User: How does this minibinder sit on its target, the central glycolytic genes regulator?

Target: MLSVIEKVAPDIFQTLKRRYHILKQIEKSGPIGRRSLAGRLGFTERILRSEVEILRNQGLIKISSAGMECTSSGIEIYRQLERMMGQHVRSKDQETRLAHTLKISHCIIVPGNSDEDTRILEDMGHAAIKALDFLLPVGKNVVAVMGGTTMVEVAHAMDEKFGENRQLLFVPARGGLGESVDIQANVIAETMARKSGGKSRALYAPDHVRSDTYSLLSEEPEIKETLQLVENASLVLYSIGSAFEMAERRGMNDAKLRLLKEKNAIAEAFGEFVNPKGEIVYKLSRIGLQSSQMGRIPHVVAVAGGRRKAKAIEAYVKTVPPHTWLVTDEAAANEILNGGNPLK

Starting design: MSDEERDRRFREKIEDLEYELEALKHYQRGLKKQFKRLKRRIRRSGNGDNEEKLELVQALKDYAMERVREAIRRVERRLEEARRRYRRFRRRRR

Co-folded model of the target and the binder:
């Protein structure tokens, strides 16, 4: 409900949000003076005076020589308003803080910790589809997708409503033969197509080949066409994984695992392993979209969560375009924002 | 959670696994066709290293096909398990 009101009538929503913050602070700290309240809320005294007078006229606050206090009616209305708005407002403030910290355009934070409850992955999947629905125009769109367990949940959240008034083509962002993550990208693309009423196109090319075999494969008409579609995608959708979890899933040998450890790899996406500074320290041989090309893709959406992935998310996001959207959970967001301190 | 909501979640899980299985089988068929086309093209090219290229491509095909078969078997087992759980749930509802 509140998200709908915010979209349809942002001015009404901002007025409600202002009055909610005013009532909250007066209830918490009353009796409180107008100058002190303005300072705490970051409002001008002029704006606050207007809002306070409205709340007083409605019988929600009273003013005395000691300052402003909630009335009994004001306390009851505030409690109802807190139940309705409190989580939404706190969530939106955290999304803004996280996006600023990560230097990206937008974050969506679902409640919970996907490390502890796999149903949070479903919630992140639905949030990702809502992000895609907001970002993608009607008509023809190409969506490049990666594999991963988080991406499976995004595919399951897809529905026919998202496909209405759209001509969707889903493609895997990278090639891959024989690794389960890379096979997943093709399956995820097909699943999203079937669930949305769109189409898909698989990429039947190995991720790691000799250069002469790569030339042969890339000249195949279907492969060539799919590579062009990926490069010109409307949106790329992917997940960020922990470096060693992804290295194990890819079956990397002991020499490669030692290299990743020596180079302090912490995160992986697109076959690129990065250290905590966001520097690529190892890169798998690749057919398909490269991370350096993401800046040219109009819309970039990453989906990753869980407390254990927080450091990996923070590291990898240093490499992404500024227009990236991140869908994550509260546990990862708190870890990134508070450095592991749950009280901040 | 209500019995109706739980029933819906069972059906959705089964449907999701059915989508995944069908997508894997479609991918398998396309993979086979793509490698068949590639091998025909290599044979017709008349290049002196055709046999080396064909051996590499065949090894890559065999590897990829086995991995896809393993993925299909995994999803088939998960689907069978999900169907068993749903049948048990339905019996309890009566």
């Amino acid at each position: 409900m509140l998200s709908v009101i915010e979209k349809v009538a942002p001015d009404i929503f901002q007025t409600l949000k202002r009055r909610y913050h005013i009532l909250k602070q007066i209830e918490k700290s009353g009796p409180i003076g107008r100058r002190s309240l303005a300072g705490r809320l970051g409002f001008t005294e002029r704006i606050l005076r207007s809002e306070v007078e409205i709340l007083r006229n409605q019988g929600l606050i009273k003013i005395s020589s000691a300052g402003m206090e909630c009335t009994s009616s004001g306390i009851e209305i505030y409690r109802q308003l807190e139940r309705m708005m409190g989580q939404h407002v706190r969530s939106k403030d955290q999304e803004t803080r996280l996006a600023h910290t990560l230097k990206i355009s937008h974050c969506i934070i679902v409640p919970g910790n996907s490390d502890e409850d796999t149903r949070i992955l479903e919630d992140m999947g639905h949030a990702a589809i809502k992000a895609l629905d907001f970002l993608l125009p009607v008509g023809k769109n190409v969506v490049a997708v990666m594999g991963g367990t988080t991406m499976v949940e995004v595919a399951h959240a897809m529905d026919e409503k998202f496909g209405e008034n759209r001509q969707l083509l889903f493609v895997p962002a990278r090639g891959g033969l024989g690794e389960s993550v890379d096979i997943q990208a093709n399956v995820i693309a097909e699943t999203m197509a079937r669930k949305s009423g769109g189409k898909s196109r698989a990429l039947y090319a190995p991720d790691h080949v000799r250069s002469d075999t790569y030339s042969l494969l890339s000249e195949e008409p279907e492969i060539k066409e799919t590579l062009q579609l990926v490069e010109n995608a409307s949106l790329v959708l992917y997940s960020i994984g922990s470096a060693f979890e992804m290295a194990e899933r890819r079956g990397m040998n002991d020499a490669k695992l030692r290299l990743l450890k020596e180079k302090n790899a912490i995160a992986e996406a697109f076959g690129e392993f990065v250290n905590p500074k966001g520097e690529i320290v190892y890169k798998l041989s690749r057919i398909g979209l490269q991370s350096s090309q993401m800046g040219r893709i109009p819309h970039v959406v990453a989906v990753a969560g869980g407390r254990r992935k927080a450091k990996a998310i923070e590291a990898y996001v240093k490499t992404v375009p500024p227009h990236t959207w991140l869908v994550t959970d509260e546990a990862a967001a708190n870890e990134i924002l508070n450095g592991g301190n749950p009280l901040k | 959670m209500s019995d109706e909501e739980r029933d819906r979640r069972f059906r959705e899980k089964i449907e999701d696994l059915e989508y995944e299985l069908e997508a894997l089988k479609h991918y398998q068929r396309g993979l086979k066709k793509q490698f068949k086309r590639l091998k025909r093209r290599i044979r017709r090219s008349g290049n002196g290293d055709n046999e080396e290229k064909l051996e590499l491509v065949q090894a890559l095909k065999d590897y990829a096909m086995e991995r896809v078969r393993e993925a299909i078997r995994r999803v088939e087992r998960r689907l069978e398990e999900a169907r068993r759980r749903y049948r048990r749930f339905r019996r309890r509802r009566r």

Advisor: Helix 1 runs across target V187, E190 and Y204, with salt bridges toward either end. Helix 2 meets the target's loops at L177, G178 and P206. All structures and binding outcomes here are predictions from modeled interfaces, not measurements. Each variant is compared with the template, the best design so far.

User: What do the binder swaps Y19->D/R37->Y/R67->T do?

Advisor: Predicted affinity falls. Aspartate only grazes target R194 and K195, where tyrosine rested, and position 37 loses its salt bridge to target E222. Threonine preserves the hydrogen bond to the target's G178 backbone.

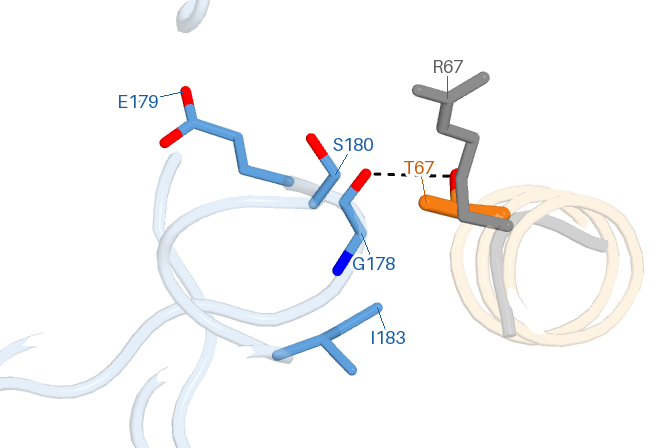
R67->T beside target G178 and S180, with the old side chain gray, the new orange and target residues blue. In every panel, a dashed line is a polar contact in that particular model; the text follows the consensus of the predictions, so the two can differ.

User: And E20->D/E22->R/Q34->R?

Advisor: Predicted binding is reduced. Binder D20 gains a hydrogen bond to target T191, and binder R34 trades target E220 and I223 for E222. Reversing the charge at 22 removes a salt bridge to target R194, which may contribute.

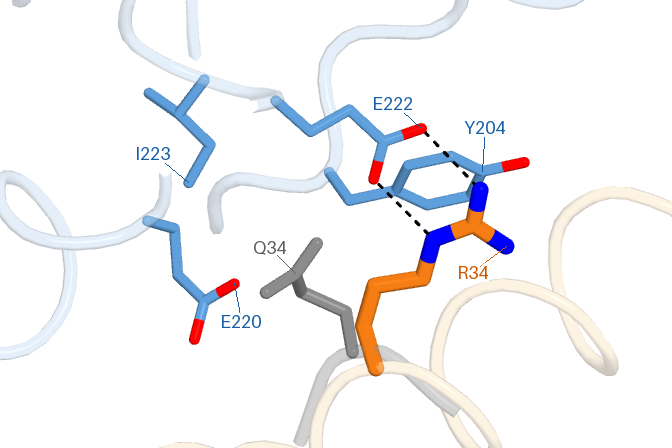
Q34->R with target Y204, E220, E222 and I223.

User: What about R9->H/Y19->I/A64->M?

Advisor: Predicted affinity rises, making this the template. Histidine removes a positive charge near target R119, though it gives up the E122 salt bridge. Isoleucine lies against target T191 and R194, and methionine reaches target A205 and P206 instead of L177. Less repulsion and longer nonpolar reach may both help.

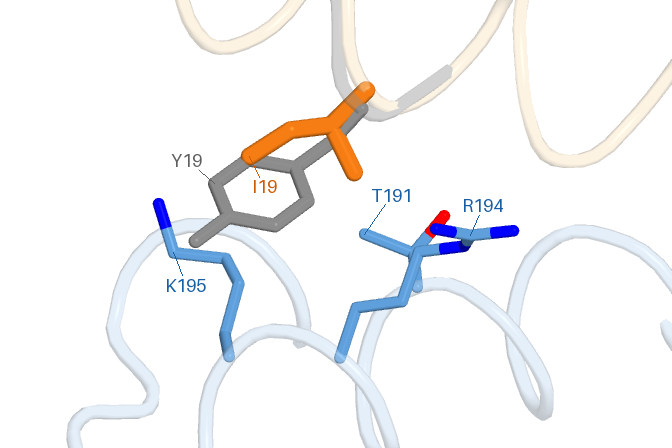
Y19->I with target T191, R194 and K195.

User: How does Y27->N/L38->V/K53->V fare?

Advisor: Predicted affinity falls sharply. Asparagine loses tyrosine's contact with target A202 and its hydrogen bond to the L203 backbone, probably leaving that patch underfilled. Binder V38 shifts from target E220 to L217, while binder V53 scarcely reaches target L216.

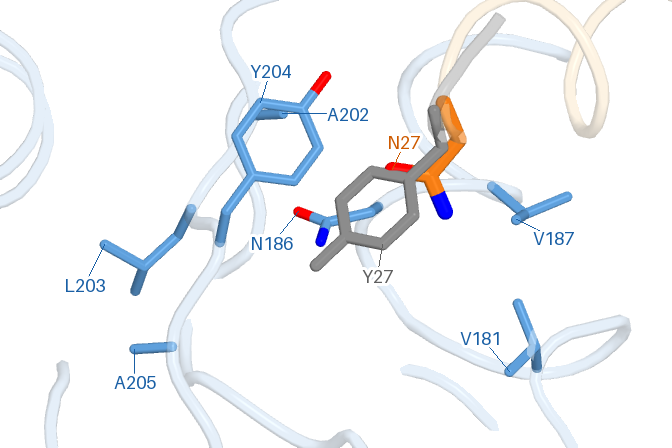
Y27->N with target N186, A202, L203 and Y204.

User: And R37->Y/L38->N/L60->K?

Advisor: Predicted binding is greatly reduced. The salt bridge to target E222 disappears, and asparagine only brushes target E220. Lysine bonds to the target's H208 backbone but abandons P206 and L217, nonpolar residues likely better suited to leucine.

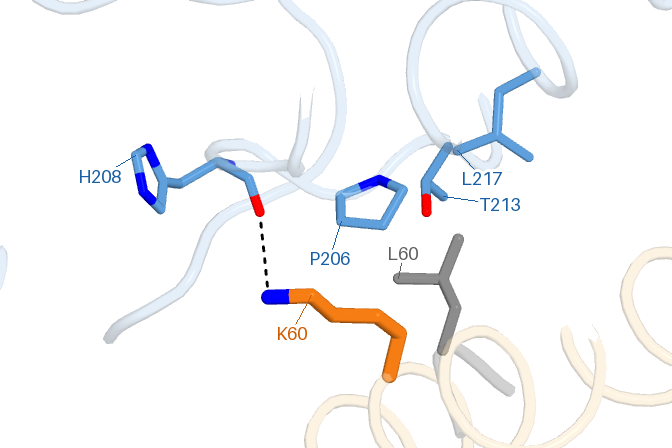
L60->K with target P206, H208 and L217.

User: What happens with L38->P/Y63->F/R74->K?

Advisor: Predicted affinity falls. Lysine keeps arginine's charge but not its salt bridge to target D182. Proline still touches target E220 but may strain helix 1, and position 63 has little contact to lose.

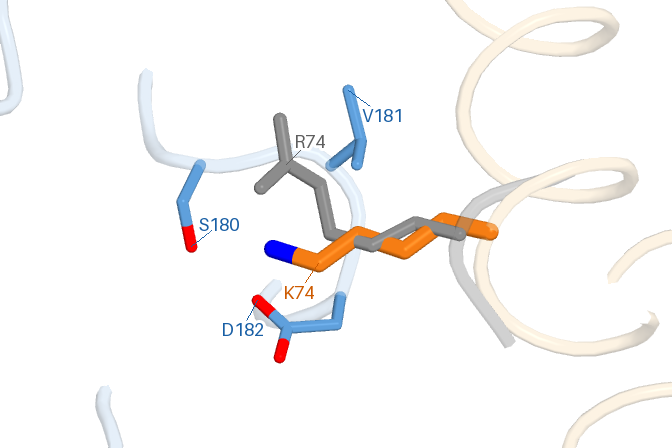
R74->K with target S180, V181 and D182.

User: What about E20->S/Y27->F/Q34->F?

Advisor: Predicted binding is improved, and this becomes the template. Serine leaves target I183 to hydrogen-bond with H156. Binder F27 loses tyrosine's hydrogen bond but adds target V181. Binder F34 exchanges a hydrogen bond for broader contact across target Y204, L217, E220 and I223. These surfaces seem to reward nonpolar coverage, though no swap is tested alone.

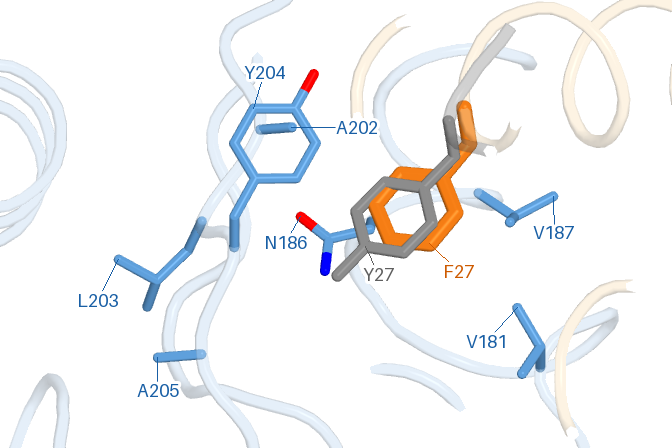
Y27->F with target V181, N186, A202 and Y204.

User: And L24->A/Y63->R/A71->M?

Advisor: Predicted affinity rises, so these swaps join the template. Alanine keeps target V187 while releasing V181 and D182. Position 71 moves from that same pair onto target I183, Q184 and V187, and binder F27 gains target L177 and Q184. Shrinking one side chain may make room for the other. Position 63 still has no lasting contact.

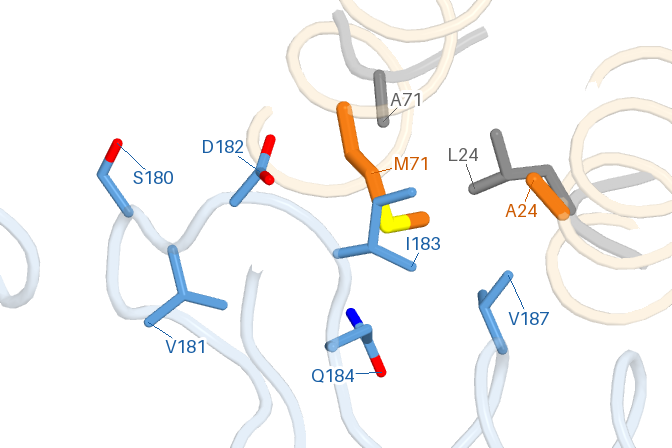
A71->M and L24->A with target V181, D182, I183, Q184 and V187.

User: How about A24->I/F27->N/F34->H?

Advisor: Predicted affinity falls steeply. Isoleucine and histidine keep their predecessors' partners, but asparagine retains only target V187 from the broad patch under phenylalanine. As with the earlier asparagine, lost coverage is a plausible cause.

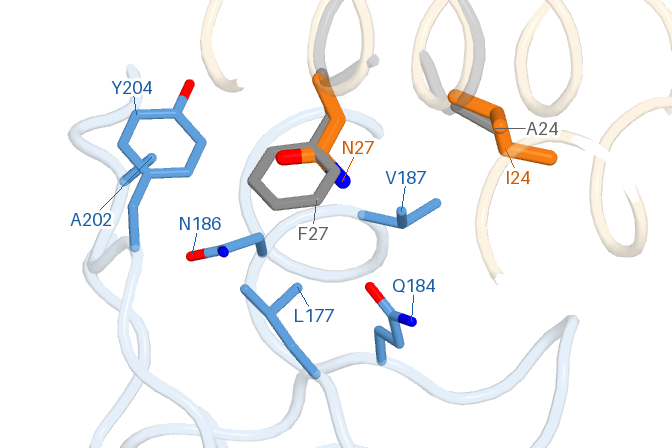
F27->N and A24->I with target L177, N186, V187 and Y204.

User: What does F27->R/L60->M/R63->I do?

Advisor: Predicted binding is essentially unchanged, and the template stays. Arginine gives up target L177, Q184 and Y204, but still covers N186, V187 and A202, adding a salt bridge to E190 and hydrogen bonds to S200 and the N186 backbone. These may compensate for the ring. Methionine keeps target L217 and adds T213, while isoleucine finds no stable partner.

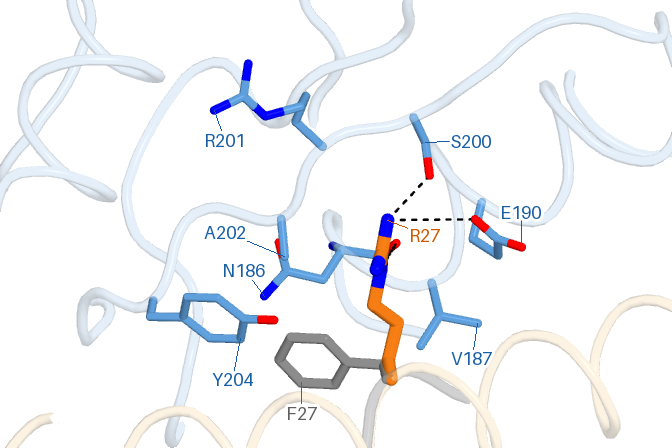
F27->R with target N186, E190, S200 and A202.

User: And S20->L/G30->F/R67->H?

Advisor: Predicted binding is strongly reduced. The binder cannot be placed reliably, so new contacts offer no explanation. In the template, serine bonds to target H156, glycine sits by target Y204, and arginine bonds to the target's G178 backbone. Crowding or lost bonds are possibilities.

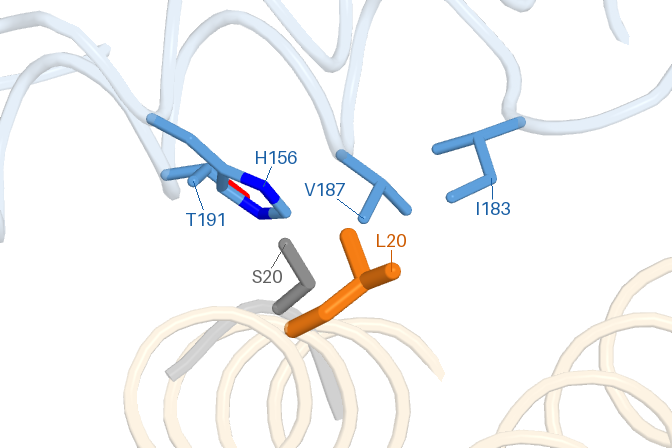
S20->L, overlaid on the template's pose, with target H156, I183, V187 and T191.

User: What about L31->F/M64->Q/M71->F?

Advisor: Predicted affinity holds about level, leaving the template in place. Positions 31 and 64 both lose target L177 but keep Y204 and P206, respectively. Binder F71 covers the same residues as methionine, suggesting that either large nonpolar side chain fits.

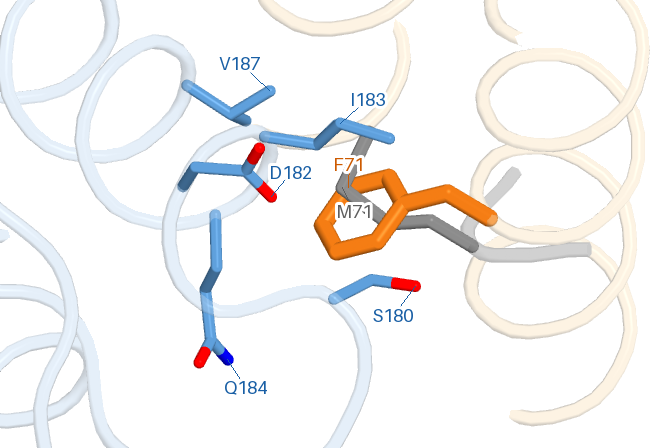
M71->F with target I183, Q184 and V187.

User: How does A23->P/A24->K/R74->Y fare?

Advisor: There is a large fall in predicted affinity. Tyrosine loses arginine's salt bridge to target D182 and its bonds to the V181 and D182 backbone. The other swaps keep their partners, but proline may distort helix 1, and lysine brings charge beside nonpolar target V187.

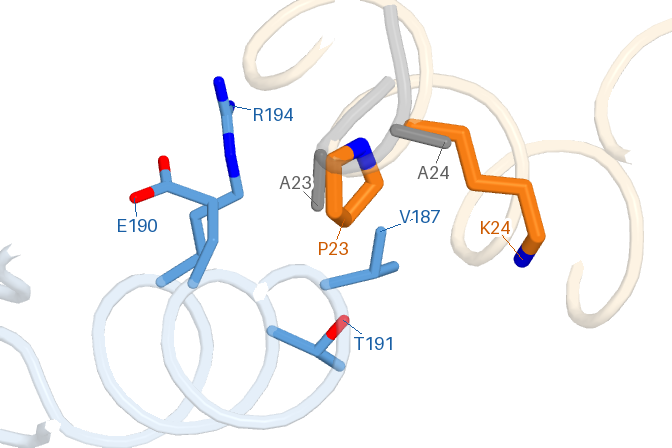
A23->P and A24->K with target V187, E190, T191 and R194.

User: And F34->M/R41->I/R78->W?

Advisor: Predicted binding is much reduced. Methionine keeps phenylalanine's partners, but positions 41 and 78 lose salt bridges to target E220 and D182, respectively. Tryptophan's contact with target I183 apparently cannot compensate.

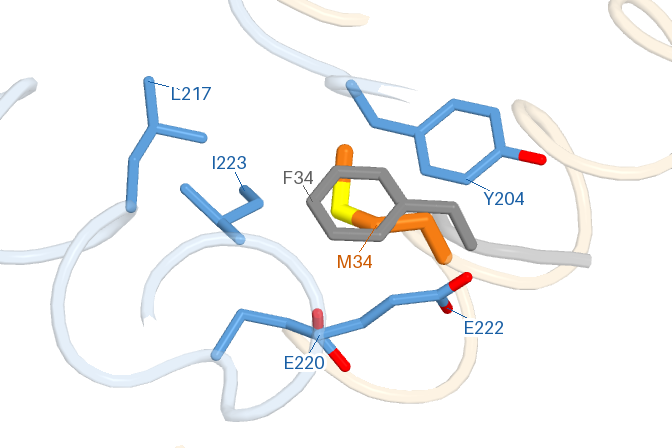
F34->M with target Y204, E220 and I223.

User: Which design comes out best, and what does this target want?

Advisor: The best carries R9->H/Y19->I/A64->M, E20->S/Y27->F/Q34->F and L24->A/Y63->R/A71->M. Its predicted binding is greatly improved over the start, with a confidently modeled interface.

Final design: MSDEERDRHFREKIEDLEISLEAAKHFQRGLKKFFKRLKRRIRRSGNGDNEEKLELVQALKDRMMERVREMIRRVERRLEEARRRYRRFRRRRR

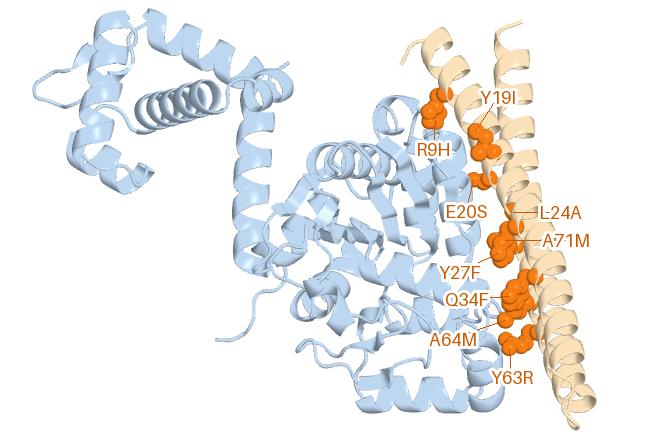
The whole final complex, with the target pale blue, the binder pale orange and side chains that differ from the start as orange spheres.

Because swaps come in groups, preferences at single positions are inferences. The predictions favor a large side chain at binder 27 over target N186, V187 and A202: phenylalanine, or arginine with its polar bonds. They favor nonpolar bulk around it, with phenylalanine at 34 against target Y204 and I223, leucine or methionine at 60 against target L217, and methionine or phenylalanine at 71 against target I183. Small residues suit binder 20 and 24.

At the edges, they favor arginines facing acids: binder 37 and 41 toward target E222 and E220, and binder 74 and 78 toward target D182. They disfavor removing those salt bridges, placing asparagine at binder 27 or lysine at 60, and putting proline into helix 1.